Side-chain changes in a minibinder against an archaeal ArsR family regulator

The starting design was a helical minibinder of 76 residues that laid its second and fourth helices against a mostly helical patch of an archaeal ArsR family transcriptional regulator. All structures and outcomes here were computed, and none was tested by experiment.

Target sequence: MRYPLRYAAFEWIKAKGSTTDEDLLEALNKNGSKCSPDERDKLLMQLEIIGLITIRWVSKDKRRIEARENPGEVRATRLNE

Starting design: SMMRVARRLIKLLQKGLSGRQKRHLRRTMAWYAPKAREKGKEKELERAMKEIMKITRERGEPDFDLVFEMLDDVVQ

Predicted structure:
Amino acid sequence: MRYPLRYAAFEWIKAKGSTTDEDLLEALNKNGSKCSPDERDKLLMQLEIIGLITIRWVSKDKRRIEARENPGEVRATRLNE
Amino acid sequence: SMMRVARRLIKLLQKGLSGRQKRHLRRTMAWYAPKAREKGKEKELERAMKEIMKITRERGEPDFDLVFEMLDDVVQ
């Protein structure tokens, strides 16, 4: 399979708009993929580095994850936001 | 060695990243080494990291989506 789990994770986060790390882990494991908490954390860090999501800690062990509206590409058009 | 190449790659990729992002990059990169070792793919990982450095220098900036795709291809 050539579709990286990272993109499956991002699509799920985007569909929810806002989710938690616990809900993401559950969702990834329900789709027939195997995803450990360590792999989930790797995917989250990768997505944050790429600029596709924002991560906010809500407690010591819980993160809120939101998809960004402009995922890393900037169109040089007359629209300036 | 693979670790020396990994340090060089991290140094190149981390330019322009925040302190938090640098920590995340280092942790993400550390995830790959044991996975490659388990599969006997350490040399392939080292070659991928060298190729990523070459591409990044040619482009003048990292493409992290490509970076992580190339690394994932080694360990999957």

From helix 2, the binder's His24, Leu25 and Arg27 covered the target's Met45 and Ile49, Thr28 and Tyr32 met its Gln46, and Trp31 lay against its Lys42. From helix 4, Phe64 and Phe68 converged on target Ile49, while Asp65 and Asp72 faced the positive charges of target Arg6 and Lys42. Each candidate was built on the incumbent, the best design up to that point, and compared with it.

F64R replaced a helix 4 phenylalanine that rested on target Ile49. It did essentially nothing to predicted binding, and the starting design remained the incumbent. The arginine only grazed Ile49 and Ile50, but binder Gln21 gained a hydrogen bond to the backbone of target Glu48, and binder Asp65 reached target Ile50. The ring appeared dispensable.

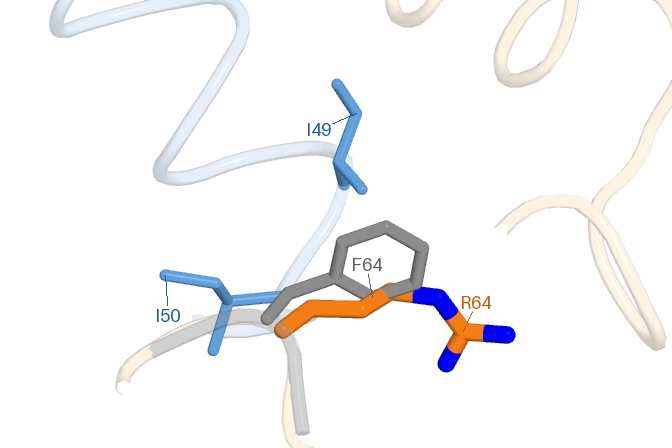
F64R beside target Ile49 and Ile50, with the old side chain in gray, the new one in orange and target residues in blue. Here and below, any dashes link polar atoms that lie close in one sampled model; the text goes by what most predictions agree on, which may be fewer bonds.

W31Y put a smaller aromatic where helix 2 leaned on target Lys42. With it, the binder's hold was expected to stay about the same, and the change was not kept. Tyrosine lay against the same lysine, suggesting that either ring could cover its hydrocarbon stem.

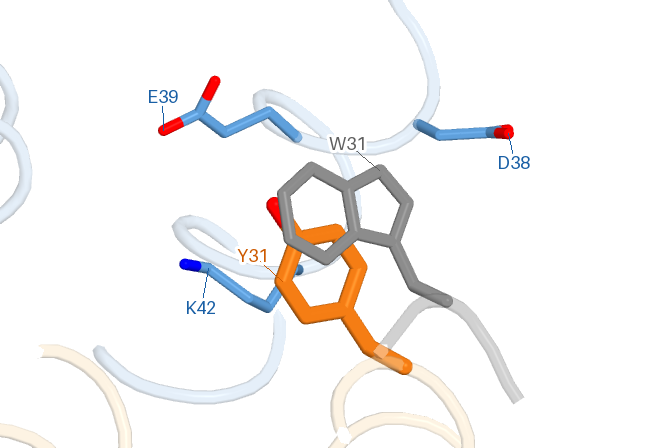
W31Y with target Asp38, Glu39 and Lys42.

F68T put a small polar residue in place of the helix 4 ring that bridged target Gln46, Ile49 and Ile50. In the prediction, it strongly disfavored complex formation. No reliable binding arrangement emerged, probably because threonine could cover little of this largely hydrophobic surface.

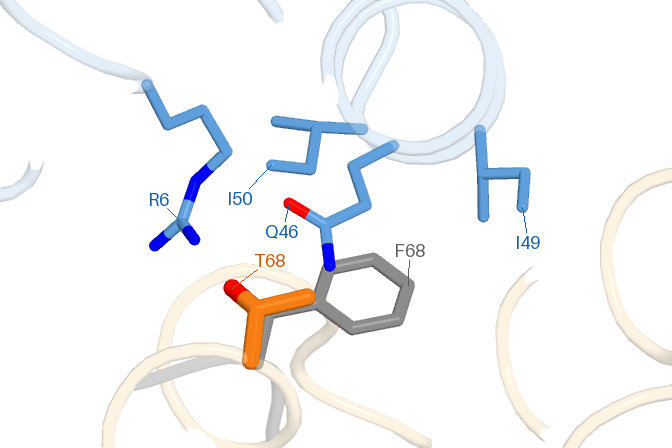
F68T laid onto the earlier design's pose, with target Arg6, Gln46, Ile49 and Ile50.

Y32A cut back the helix 2 tyrosine that hydrogen-bonded to target Gln46. Modelled binding was far weaker than the incumbent's. The binder could not be placed with confidence, and the loss of the hydroxyl, the ring or both may have been responsible.

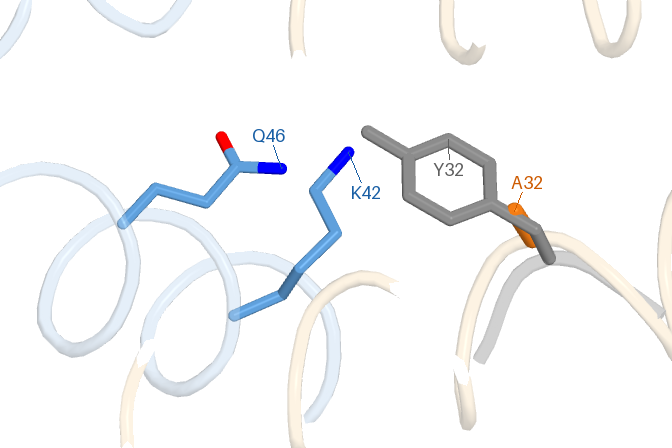
Y32A overlaid on the earlier design's pose, near target Lys42 and Gln46.

Y32R exchanged that same partner of target Gln46 for a long, charged hydrogen-bond donor. This greatly reduced predicted binding and again left the pose uncertain. With alanine and arginine both failing, the site seemed to need tyrosine's rigid, neutral ring and the hydroxyl it held in place.

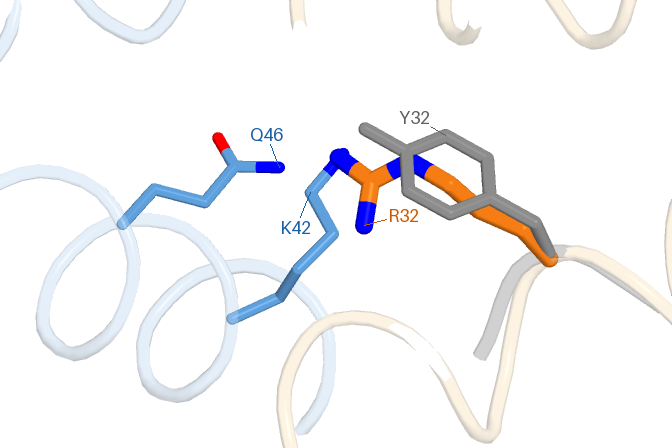
Y32R on the earlier design's pose, with target Lys42 and Gln46.

F64I replaced the ring on target Ile49 with a branched aliphatic side chain. The binder's hold was predicted to loosen, and no dependable pose was found. Since arginine had been tolerated, lost aromaticity was an unlikely cause. Isoleucine's branch next to the backbone may have fitted this helical position poorly.

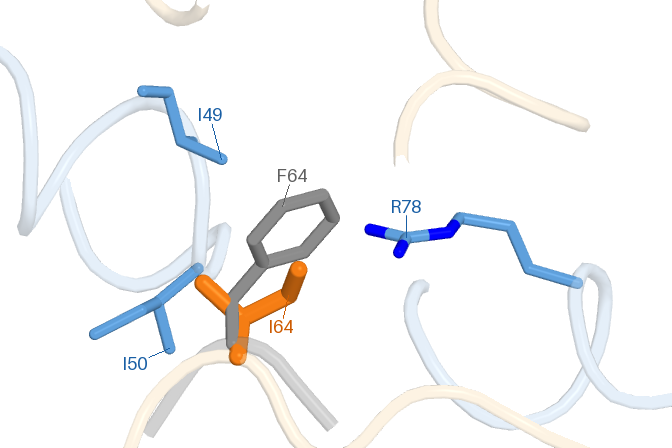
F64I with target Ile49, Ile50 and Arg78.

F68L set leucine where phenylalanine had touched target Gln46, Ile49 and Ile50. Relative to the incumbent, it seemed to disfavor the modelled complex heavily. The binder had no well-defined placement, which suggested that hydrophobicity could not substitute for the ring's reach and flat face.

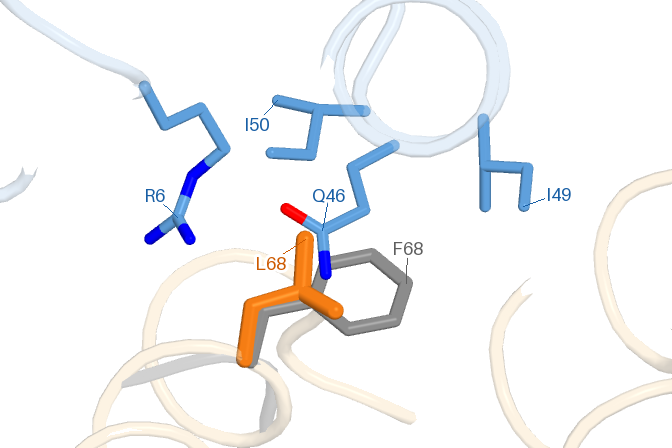
F68L superimposed on the earlier design's pose, among target Arg6, Gln46, Ile49 and Ile50.

R20D reversed the charge of a helix 2 residue that only brushed target Glu48 and Ile55. Predicted binding was on par with that of the incumbent, which stayed. The aspartate made no lasting contact, and binder His24 lost its packing against target Ile49. Position 20 was probably too peripheral for its charge to matter much.

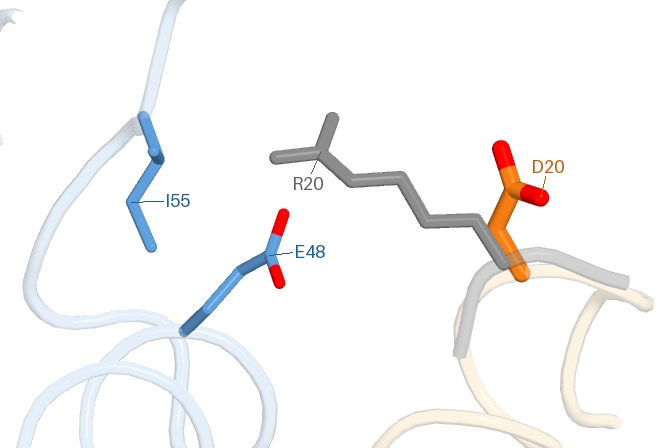
R20D with target Glu48 and Ile55.

P34R replaced a helix 2 proline that had no consistent contact with the target. It improved predicted binding, and this candidate became the incumbent. Arg34 formed a salt bridge with target Asp38. Binder Gln21 also gained a hydrogen bond to the backbone of target Glu48, while binder Asp65 lost its backbone hydrogen bond with target Arg6. The benefit could have come from the charge pair, from relieving the helix of a proline, or from both.

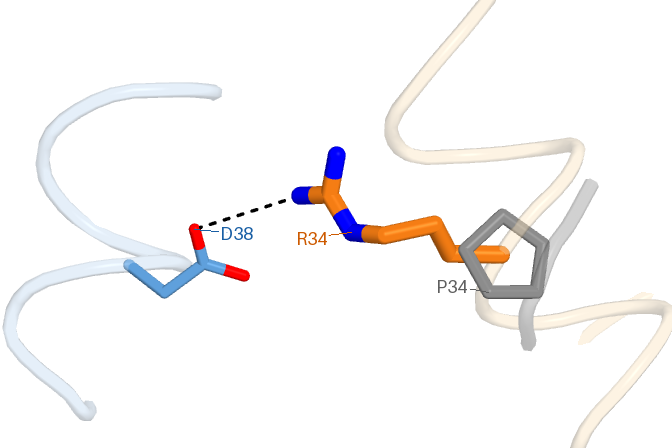
P34R and target Asp38, with the old binder laid onto the new pose.

W31E introduced an acid in place of the tryptophan, which now hydrogen-bonded to target Asp38 as well as lying on Lys42. With this change, the hold was expected to loosen sharply. No trustworthy pose remained. Unlike tyrosine, glutamate offered no ring, and it may also have been repelled by target Asp38 and Glu39.

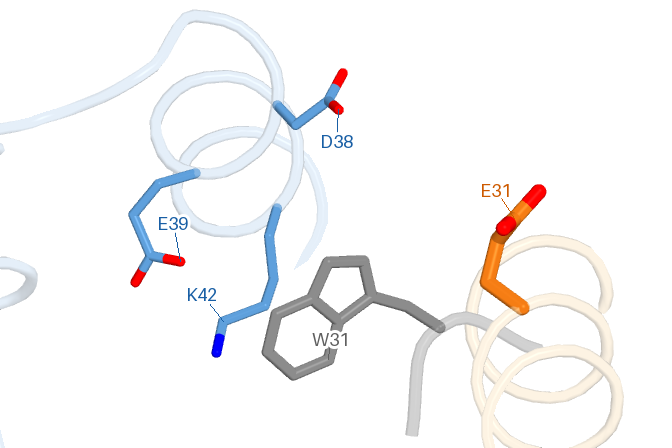
W31E with target Asp38, Glu39 and Lys42.

F68Y added a hydroxyl to the ring that, in this incumbent, touched target Arg6, Gln46, Ile49 and Ile50. Computed complex formation was strongly disfavored, and the binding geometry was unresolved. The site plausibly had no room for the hydroxyl, or no partner for it once buried.

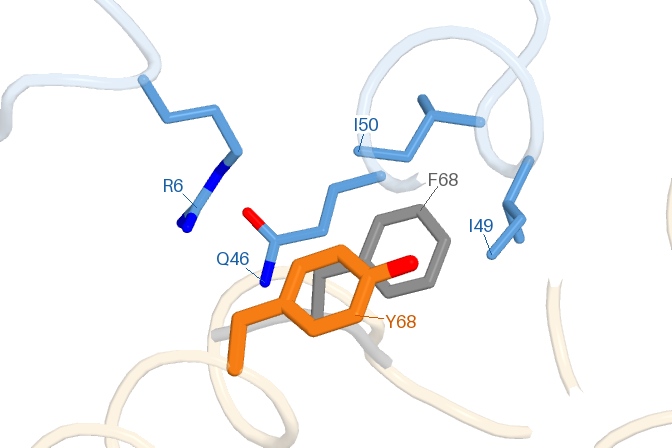
F68Y among target Arg6, Gln46, Ile49 and Ile50.

F68M offered those same target residues a flexible hydrophobic chain. Predicted binding was far weaker than the incumbent's, with no settled pose. Together with threonine, leucine and tyrosine, methionine pointed to a site that required both the shape and the nonpolar edge of phenylalanine.

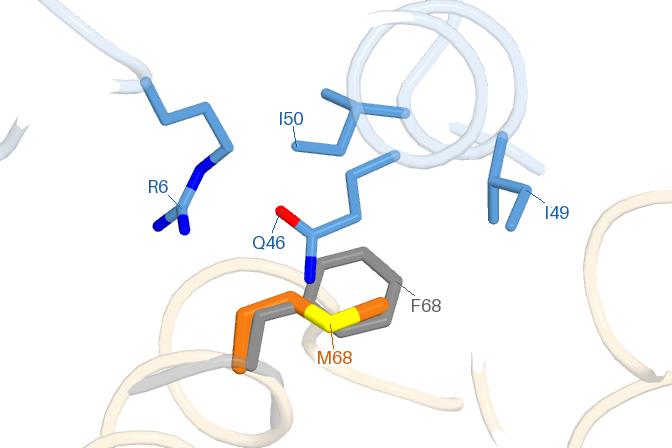
F68M placed on the earlier design's pose, with target Arg6, Gln46, Ile49 and Ile50.

G16D changed a binder loop glycine that skimmed target Arg75 and Thr77. It made little difference to predicted binding and was not carried forward. The pose shifted and the aspartate found no steady partner, so this loop contact probably contributed little.

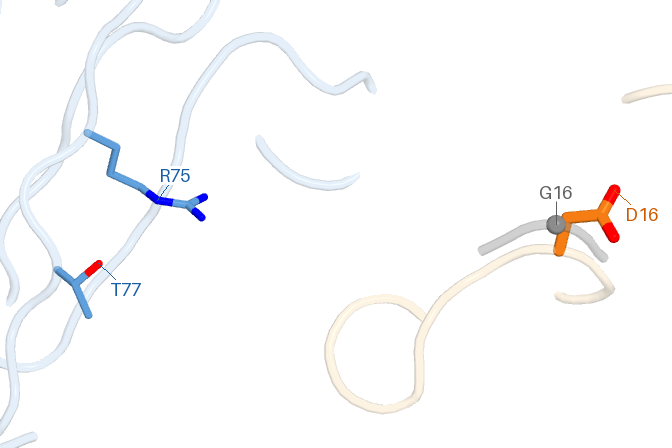
G16D with target Arg75 and Thr77.

Q76E altered the binder's C-terminal residue, which hydrogen-bonded to target Arg2. The computed hold stayed about level, and glutamine was retained. Despite its complementary charge, the glutamate scarcely reached Arg2, perhaps because a mobile, solvent-exposed chain end supports a salt bridge poorly.

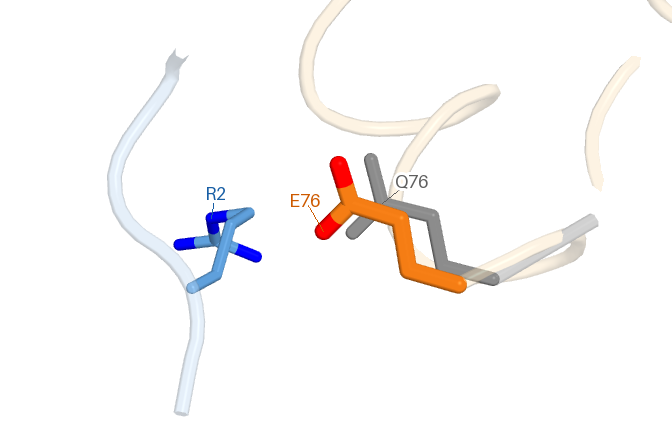
Q76E beside target Arg2.

F64M swapped the phenylalanine on target Ile49 for methionine. It seemed to leave modelled complex formation unaffected, and the incumbent stood. Methionine kept the Ile49 contact. Like phenylalanine and arginine, and unlike isoleucine, it is unbranched at the beta carbon, which may have been what this position required.

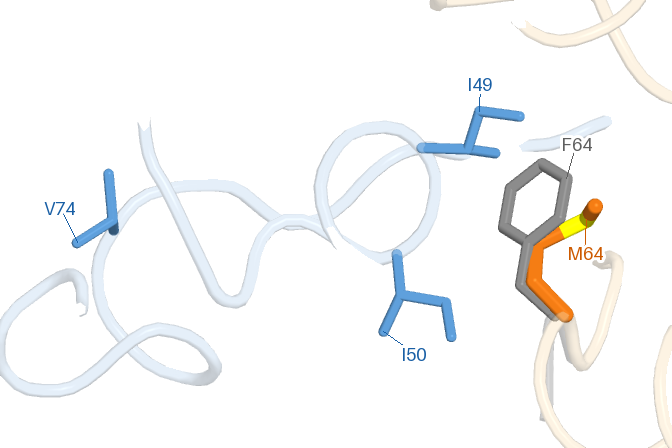
F64M with target Ile49, Ile50 and Val74.

R27I replaced a helix 2 arginine that lay against target Met45. Predicted binding roughly matched the incumbent's, so arginine stayed. Isoleucine also packed against Met45, suggesting that a hydrocarbon surface sufficed. The salt bridge from binder Arg34 to target Asp38 disappeared at no evident cost, a hint that it was not the whole benefit of P34R.

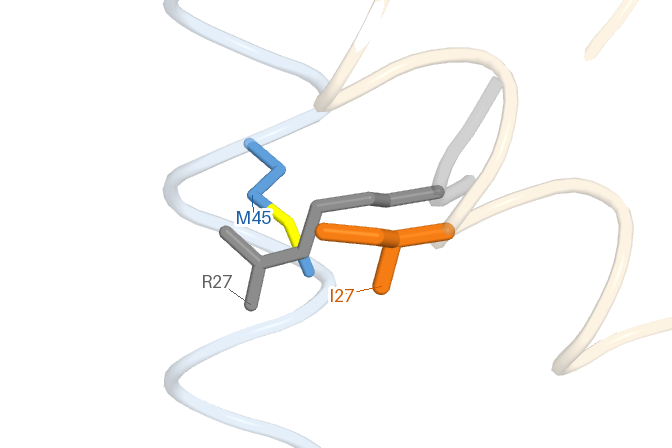
R27I beside target Met45.

H24A shortened a helix 2 histidine that touched target Met45, Glu48 and Ile49 and hydrogen-bonded to Glu48. It greatly improved predicted binding and joined P34R in the incumbent. Alanine still touched Glu48 and Ile49. Binder Thr28 moved its contact from target Gln46 to Ile49, and binder Trp31 gained a hydrogen bond to the backbone of target Asp38.

There were apparent costs too. Binder Gln21 lost its bond to the target's Glu48 backbone, binder Asp72 lost its salt bridge with target Arg6, and binder Arg27 came near the like charge of target Arg63. The contacts alone did not explain so large a gain. A small, helix-favoring residue may have let helix 2 seat better.

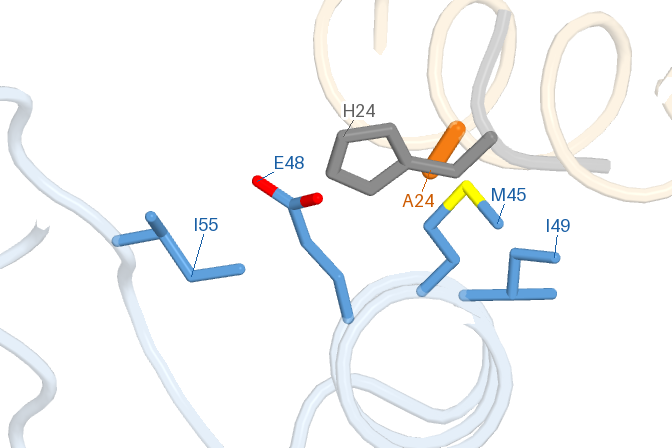
H24A with target Met45, Glu48, Ile49 and Ile55.

T28L enlarged the helix 2 threonine that now rested on target Ile49. With leucine present, the hold was predicted to tighten, and the change was carried forward. Leu28 reached target Lys42, Met45, Gln46 and Ile49, spanning successive turns of the target helix. It probably filled nonpolar space that the shorter, polar threonine had left open.

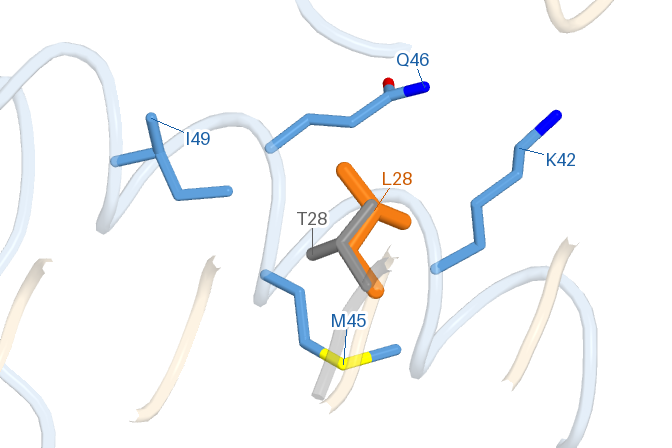
T28L with target Lys42, Met45, Gln46 and Ile49.

F68T was tried again on this incumbent, where the ring contacted target Arg6, Gln46, Ile49 and Ile50. It disfavored the predicted complex, though less severely than before, and was not kept. This time a pose survived, with threonine touching Arg6 and Gln46 but neither isoleucine. The revised helix 2 may have held the binder in place without making up for the lost hydrophobic contact.

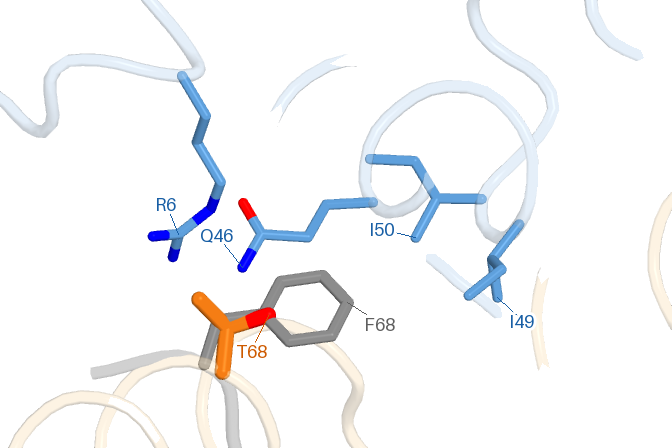
F68T with target Arg6, Gln46, Ile49 and Ile50.

The best design of the series was H24A+T28L+P34R. It ranked far above the start in predicted binding, and its interface was modelled with confidence.

Final design: SMMRVARRLIKLLQKGLSGRQKRALRRLMAWYARKAREKGKEKELERAMKEIMKITRERGEPDFDLVFEMLDDVVQ

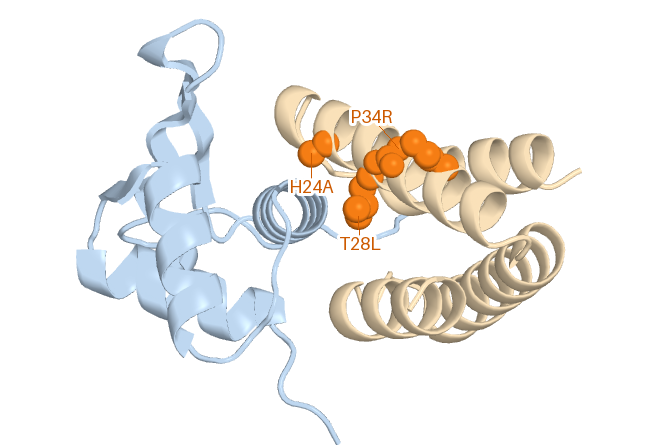
The whole final complex, with the target in pale blue, the binder in pale orange and the side chains that differ from the start as orange spheres.

The predictions favored close nonpolar coverage of the target helix from Lys42 to Ile50. On the binder, that meant a small residue at 24, leucine at 28 alongside Leu25, and phenylalanine at 68, where threonine, leucine, methionine and tyrosine all lost ground. They also favored tyrosine at 32 to meet target Gln46, an aromatic at 31 over target Lys42, and arginine rather than proline at 34. Around this core, binder Arg34 and Lys35 paired with target Asp38, and binder Asp65 and Asp72 with target Arg6 and Lys42 respectively, although of these only position 34 was varied.

The models disfavored an acid at 31, alanine or arginine at 32, and beta-branched isoleucine at 64, a position that accepted methionine or arginine. The changes tried at binder positions 16, 20, 27 and 76 made little difference. Every predicted gain came from helix 2, with the aromatic residues at 31, 32 and 68 left in place.